User: The target is a hemerythrin-like domain-containing protein from Bacillales.

Target sequence: MGPPPIGCMGMMQEFEGRRKLCPALEKLKDEHLALAEQMNELVHLANNLKATAEPTKRKKGLTELHELASSFRAELEKHSRREEEDLYPLMANYIEREMGPIAVMEEEHDLIHESLMSFMRIVEKEKSEPVEIEAVHTHLLKSIEILMEHFFKEESVLFPMAEYVLSDAEKEQLRVLFQA

Starting minibinder: DDDDDRAYAERMLDRMREALRGGDAAGYREFLDLFFELERYKVRNGVSDDIVDRAFDEAFEALFEAFRKRR

Folding the sequences together gives this model.
Amino acid sequence: MGPPPIGCMGMMQEFEGRRKLCPALEKLKDEHLALAEQMNELVHLANNLKATAEPTKRKKGLTELHELASSFRAELEKHSRREEEDLYPLMANYIEREMGPIAVMEEEHDLIHESLMSFMRIVEKEKSEPVEIEAVHTHLLKSIEILMEHFFKEESVLFPMAEYVLSDAEKEQLRVLFQA
Amino acid sequence: DDDDDRAYAERMLDRMREALRGGDAAGYREFLDLFFELERYKVRNGVSDDIVDRAFDEAFEALFEAFRKRR
Repeated sequence: MGPPPIGCMGMMQEFEGRRKLCPALEKLKDEHLALAEQMNELVHLANNLKATAEPTKRKKGLTELHELASSFRAELEKHSRREEEDLYPLMANYIEREMGPIAVMEEEHDLIHESLMSFMRIVEKEKSEPVEIEAVHTHLLKSIEILMEHFFKEESVLFPMAEYVLSDAEKEQLRVLFQA
Repeated sequence: DDDDDRAYAERMLDRMREALRGGDAAGYREFLDLFFELERYKVRNGVSDDIVDRAFDEAFEALFEAFRKRR
């Protein structure tokens, strides 16, 4: 299983120690790691699918890919809701919501959701009418690239910004909310 | 070489401040591009933290000031 592009992952590791994050923000960062592990498994399955010529094994591979991608999408949505419903509204007490960092991140959440939805539709189509396994692989890799860049922006800029502006009480509020 | 790295960091900080002048999403996106270009430069060239940290700290201050809620 290959990791996401090495430069992207390496930069995430290099930025980790720049600013200490409170437990709530560390949990969001930990969720990024767990999601990245799922992305690596998705890439592994897509690579195996691309390398497999036998039709029965390809169909089984598409089913496995679809099942893991569905689970991944559900976990990603749960993660994104923590940000949009809990984190961003608290940040919006201090930061302009409509024209800056929060707005850009919310726009990227929409882009990511649209990209993953398009990928899932291709996988579902290939299960019924297998036409181009290469398209499945290409769309997955594109979706992962967008998402990894998004995580990197959050970890490198948005989370440190949140750490700076949120009160200790708000950080504790998030910690409690994220344990539910 | 430290002097060159420090000068580069200062130029990138100036560009990041200019990108933020408009206070809008386009400026923020340009700020991010420049911020990450400086981070990549630091990693590729093995630049020590104390040479570039001031530029990053000032960049964060500029970012907060550009988008902080005024009321």

All structures and binding outcomes here come from computed models of the complex, not from measurements.

Could D24I boost the binder's affinity for the target?

Model: No, it is predicted to reduce binding. Binder position 24 lies in a loop and only grazes target M99, whether it holds aspartate or isoleucine. The hydrophobic side chain finds no new packing, though the contacts do not explain why it does worse.

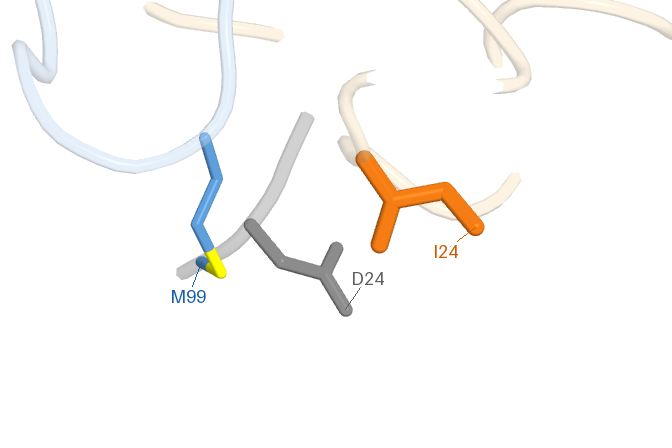
D24I beside target M99, with the old side chain in gray, the new one in orange and target residues in blue. The close-ups each come from a single predicted structure, whose polar contacts are dashed; a bond that most other predictions lack is treated as absent in the text.

User: Compare the F60I variant with the parent sequence: which is expected to bind more tightly?

Model: The F60I variant, which becomes the parent sequence. In the binder's third helix, F60 rests against target V157 and P160; I60 keeps both and also reaches M161. The smaller, branched side chain may fit this hydrophobic patch better. Elsewhere, binder F35 and D53 gain packing against target S156 and R18, respectively, and binder E61 forms a salt bridge with target R19, while binder A25 loses its backbone hydrogen bond to target M99.

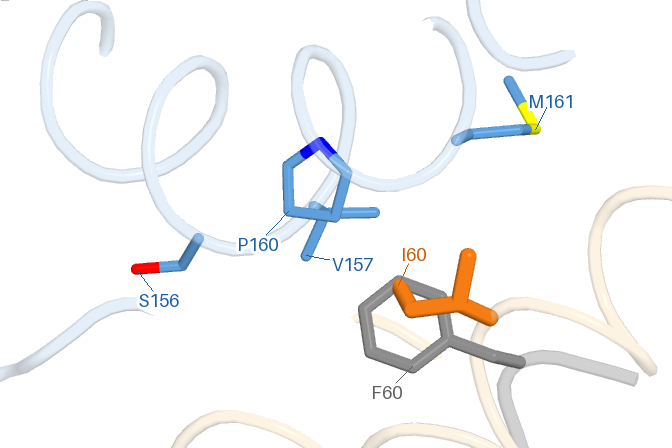
F60I with target S156, V157, P160 and M161.

User: Should R40P be considered a downgrade from the parent sequence?

Model: Yes, a predicted downgrade. Neither residue at binder position 40 makes a lasting target contact, but the salt bridge from binder E61 to target R19 disappears. Proline lacks a backbone amide hydrogen and may distort the second helix, where it sits.

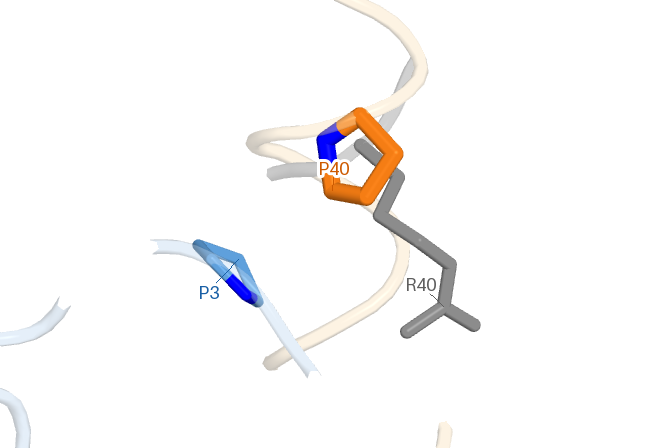
R40P with target P3, the old binder superimposed on the new pose.

User: How does F64N fare compared with the parent sequence?

Model: It fares far worse in the predictions. Binder F64, in the third helix, nestles among target Y94, I95, M161, Y164 and V165. With asparagine there, the binder cannot be placed reliably on the target. A small polar amide probably cannot replace an aromatic ring in such hydrophobic surroundings.

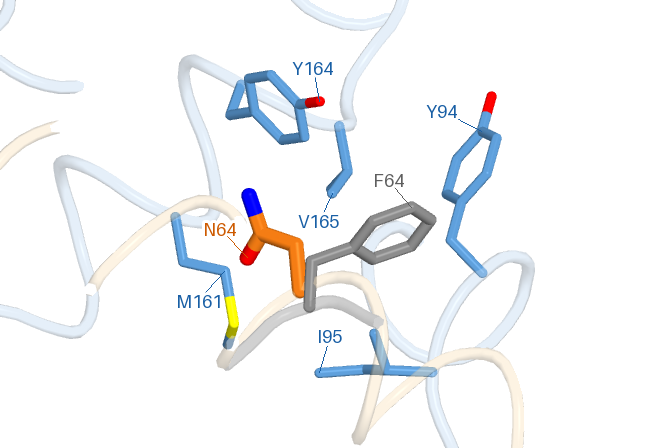
F64N overlaid on the earlier design's pose, with target Y94, I95, M161, Y164 and V165.

User: Does V43Y/F56H disrupt the binder's association with the target?

Model: Yes, the modelled association weakens. In the binder's second helix, Y43 reaches target E14, where V43 had no stable contact. In the third, F56 lay against target R18, whereas H56 merely brushes R19. Binder D53 also loses its packing on target R18, and binder E61 its salt bridge. This variant alone cannot separate the two substitutions' effects.

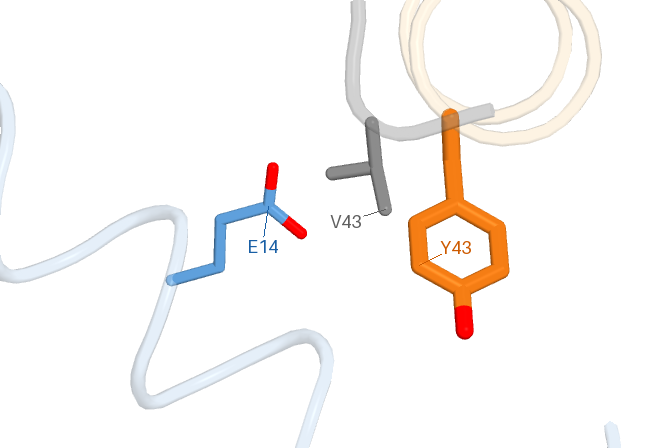
V43Y with target E14.

User: Could L32P strengthen binding?

Model: No, it is predicted to reduce binding sharply. Binder P32 still touches target K153 and V157, as L32 did, but proline probably deforms the second helix at the interface. Binder D53 loses both its packing and its salt bridge with target R18, although binder E39 gains packing there.

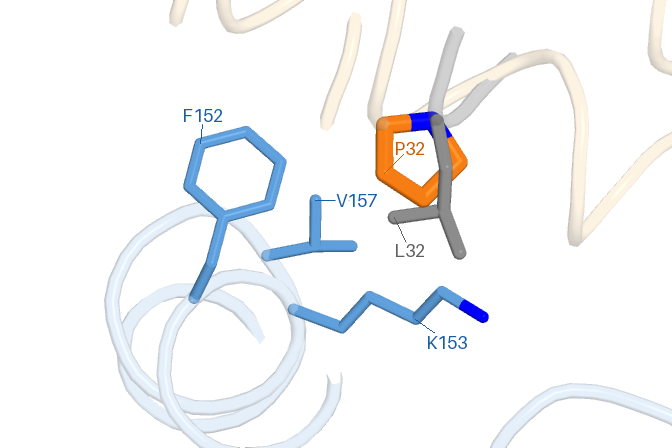
L32P with target F152, K153 and V157.

User: Which should bind more tightly in the models, E39D or the parent sequence?

Model: The parent sequence. Binder E39, in the second helix, forms a salt bridge with target R18. D39 keeps it, but the bridge from binder E61 to target R19 is lost. Reaching the arginine with a shorter acid may require an adjustment that costs the other pairing.

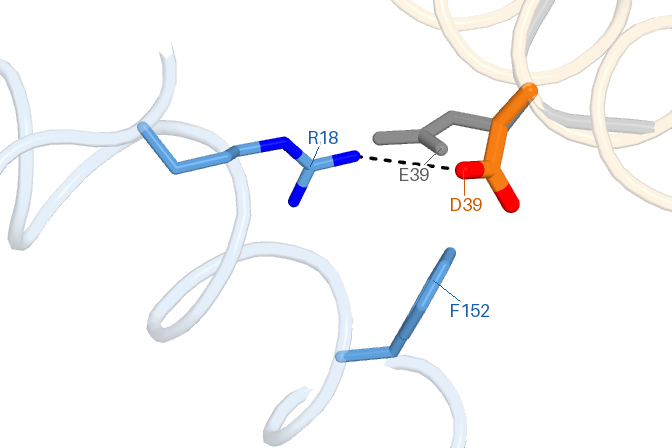
E39D with target R18 and F152, the old binder superimposed on the new pose.

User: Would E39P count as a downgrade?

Model: Yes, it is a computed downgrade. Binder P39 touches target F15 and gives up the salt bridge to R18. Binder D49 pairs with that arginine instead, binder F56 moves from target R18 to R19, and binder E61 loses its bridge. Both the missing charge and helix strain could contribute.

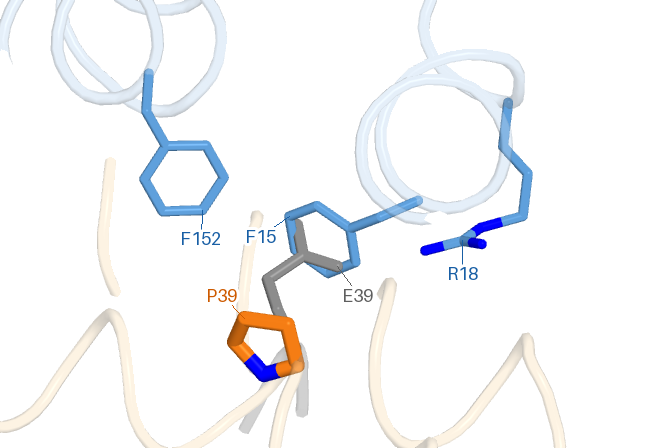
E39P with target F15, R18 and F152.

User: Briefly, how does F36I/R68E fare against the target?

Model: It is predicted to fare far worse than the parent sequence. In the binder's second helix, I36 keeps the contacts of F36 with target F152 and K153 and adds E149. Binder loop residue R68 skims target Y94, I95 and E96, while E68 has no consistent partner. The binder shifts, gaining contacts with target M99 but losing its E39 salt bridge to target R18. Repulsion from target E96 might play a part, but neither substitution is isolated.

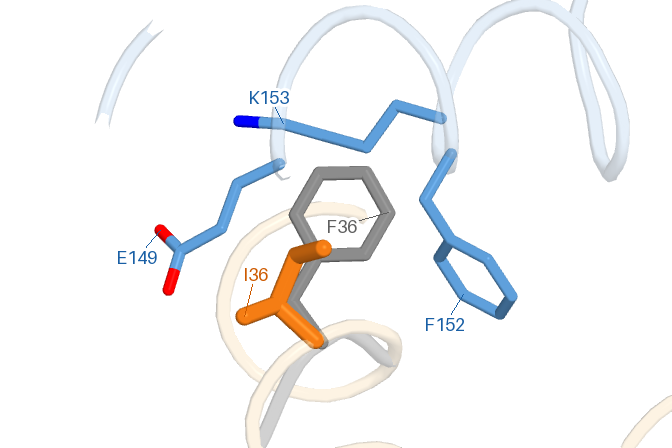
F36I with target E149, F152 and K153, the old binder superimposed on the new pose.

User: Does Y28F/F36E disrupt association?

Model: No, predicted association improves, and both substitutions join F60I in the parent sequence. In the binder's second helix, F28 meets target P101 and V104 just as Y28 did, and dropping the hydroxyl may suit that nonpolar surface. Binder E36 keeps target F152 but loses K153 and sits near E149, a potentially unfavorable like charge. Binder A25 regains its hydrogen bond to target M99 and binder F31 reaches target V157, while binder F64 loses target M161. Neither substitution can be credited alone.

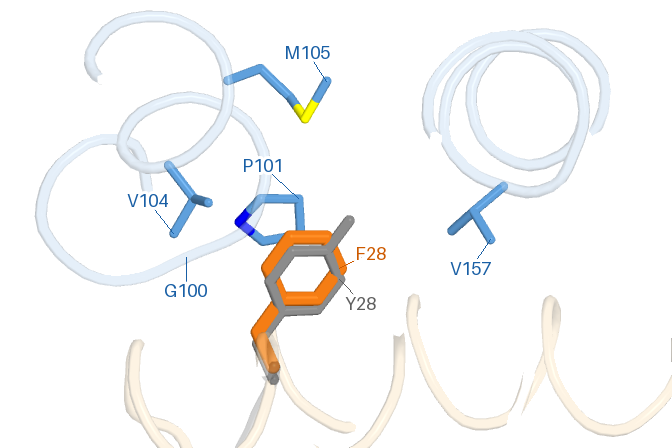
Y28F with target G100, P101, V104, M105 and V157.

User: Could E39Q/E61Q boost affinity?

Model: No, binding is expected to fall. Binder Q39 retains packing on target F152 and adds F15, and binder Q61, in the third helix, stays against target Y164. However, the salt bridges to target R18 and R19 both vanish, suggesting that charge matters at one or both positions.

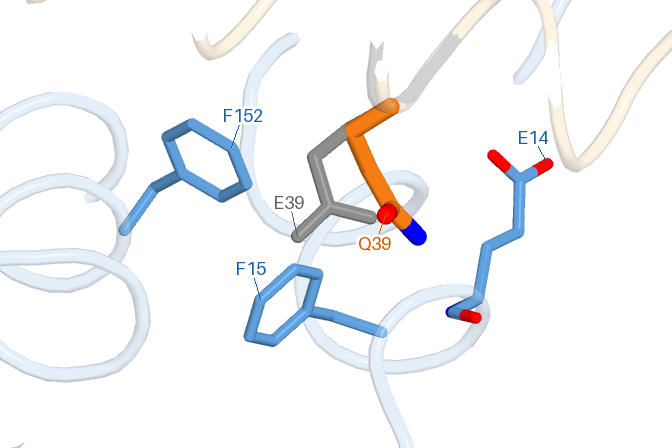
E39Q with target E14, F15 and F152, the old binder superimposed on the new pose.

User: Between F56H alone and the parent sequence, which has the tighter predicted binding?

Model: The parent sequence does. Binder H56 touches target R19 and hydrogen bonds to it and to the backbone of target S156, but abandons the packing of F56 on target R18. The new polar contacts apparently do not make up for a phenyl ring lying against that arginine.

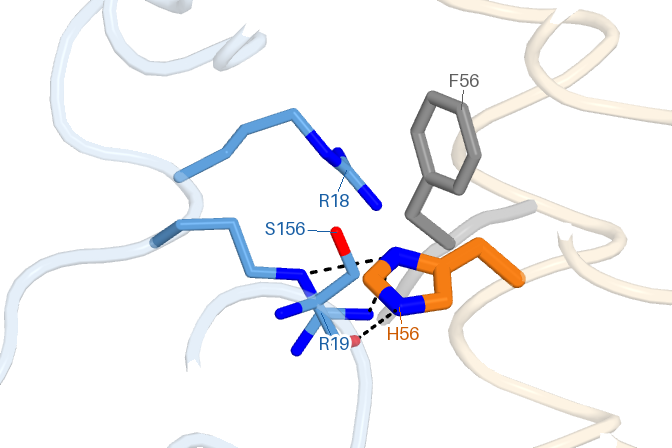
F56H with target R18, R19 and S156.

User: Is D57Q/R70G a step down from the parent sequence?

Model: No, it is essentially a lateral move in the predictions, and is not carried forward. In the binder's third helix, D57 has a salt bridge to target R19, which Q57 replaces with packing and a hydrogen bond to that residue's backbone. In the binder's terminal loop, G70 makes a backbone hydrogen bond to target E96, which R70 hardly reached. Binder F64 also regains target M161, so gains and losses may cancel.

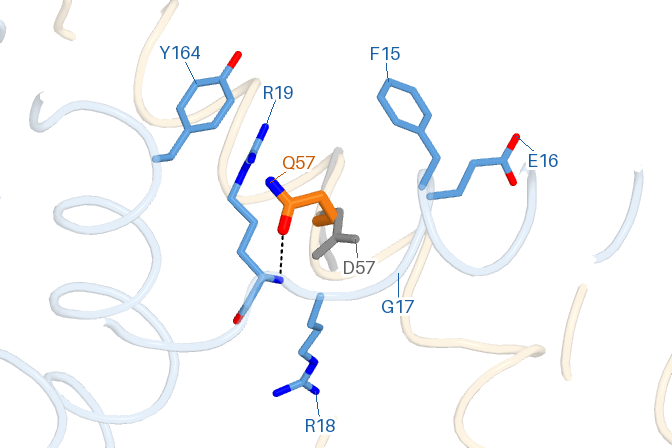
D57Q with target F15, E16, G17, R18, R19 and Y164.

User: How does F56L/R68K compare with the parent sequence?

Model: It fares worse in the models. Binder L56 fails to hold the contact F56 had with target R18, and binder D53 loses its salt bridge to that arginine. Binder K68 still grazes target Y94 and I95, but no longer E96. The result fits a preference for phenylalanine at 56, although R68K may contribute.

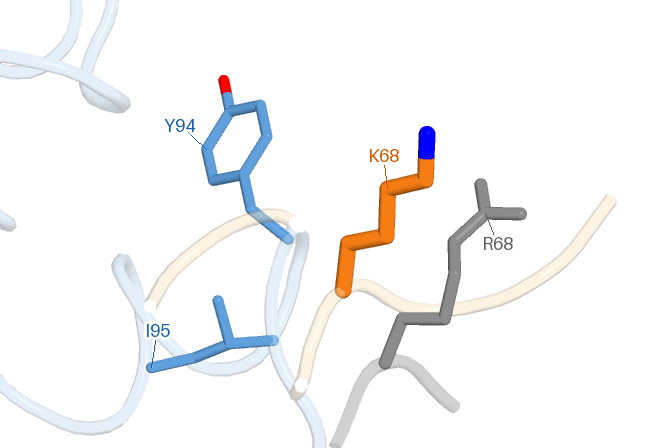
R68K with target Y94 and I95.

User: Does E39K interfere with association?

Model: Yes, association is predicted to weaken. Binder K39 still lies against target F152 but cannot form a salt bridge with R18. Close like-charge pairs also disappear, binder E36 with target E149 and binder K42 with target R18, yet that relief seems too little to offset the charge reversal.

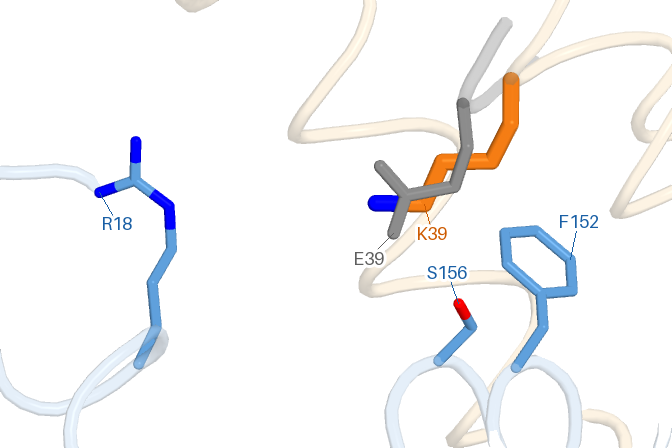
E39K with target R18, F152 and S156.

User: Could F35L/F67T tighten binding?

Model: No, computed binding drops steeply. In the binder's second helix, L35 keeps the contacts of F35 with target S156 and V157. In the third, T67 preserves the backbone hydrogen bond to target E96 and packing on P101, but loses G100. Binder F28 slides from target P101 and V104 to M99 and G100, and binder A25 loses its hydrogen bond. The smaller side chains may underfill the interface, though their separate effects are unknown.

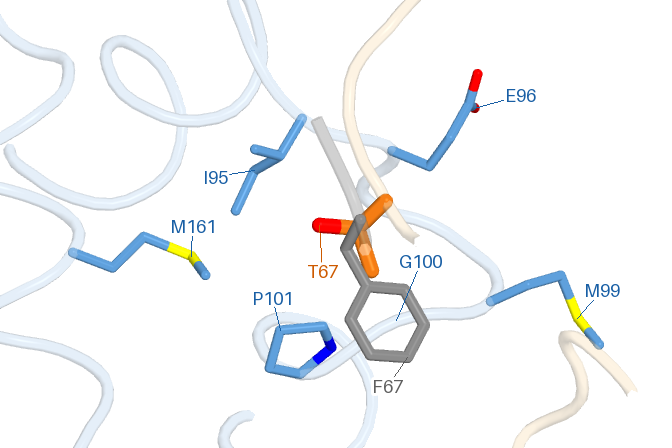
F67T with target I95, E96, M99, G100, P101 and M161.

User: Which design comes out best, and what does this target want from a binder?

Model: The best is Y28F/F36E/F60I, with a confidently modelled interface and far better predicted binding than the start.

Final sequence: DDDDDRAYAERMLDRMREALRGGDAAGFREFLDLFEELERYKVRNGVSDDIVDRAFDEAIEALFEAFRKRR

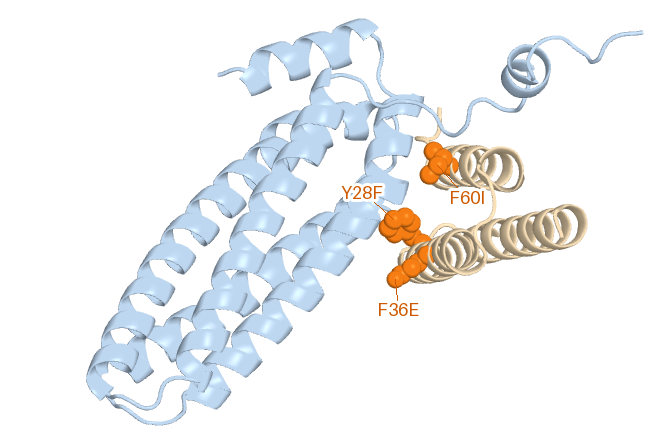
The final complex, with the target in pale blue, the binder in pale orange and the Y28F/F36E/F60I side chains as orange spheres.

The predictions favor a hydrophobic face across the binder's second and third helices. F28 covers target P101 and V104; binder F31, L32, F35 and I60 gather around target V157; binder F64 sits among target Y94, I95, Y164 and V165; and binder F67 covers target G100 and P101. Isoleucine is preferred to phenylalanine at 60, while F28 and E36 are supported only as a pair. Binder A25, F67 and K69 add backbone hydrogen bonds to target M99, E96 and Y94, respectively.

The models also favor acidic partners for the target's arginine loop: binder E39 and D53 for R18, with F56 packed alongside, and binder D57 and E61 for R19. Glutamate outperforms every alternative tried at 39, whereas glutamine is tolerated at 57 together with R70G.

They disfavor proline at binder positions 32, 39 and 40, asparagine at 64, histidine at 56, isoleucine at 24, neutralizing E39 and E61 together, shrinking F35 and F67 together, and combining F36I with R68E.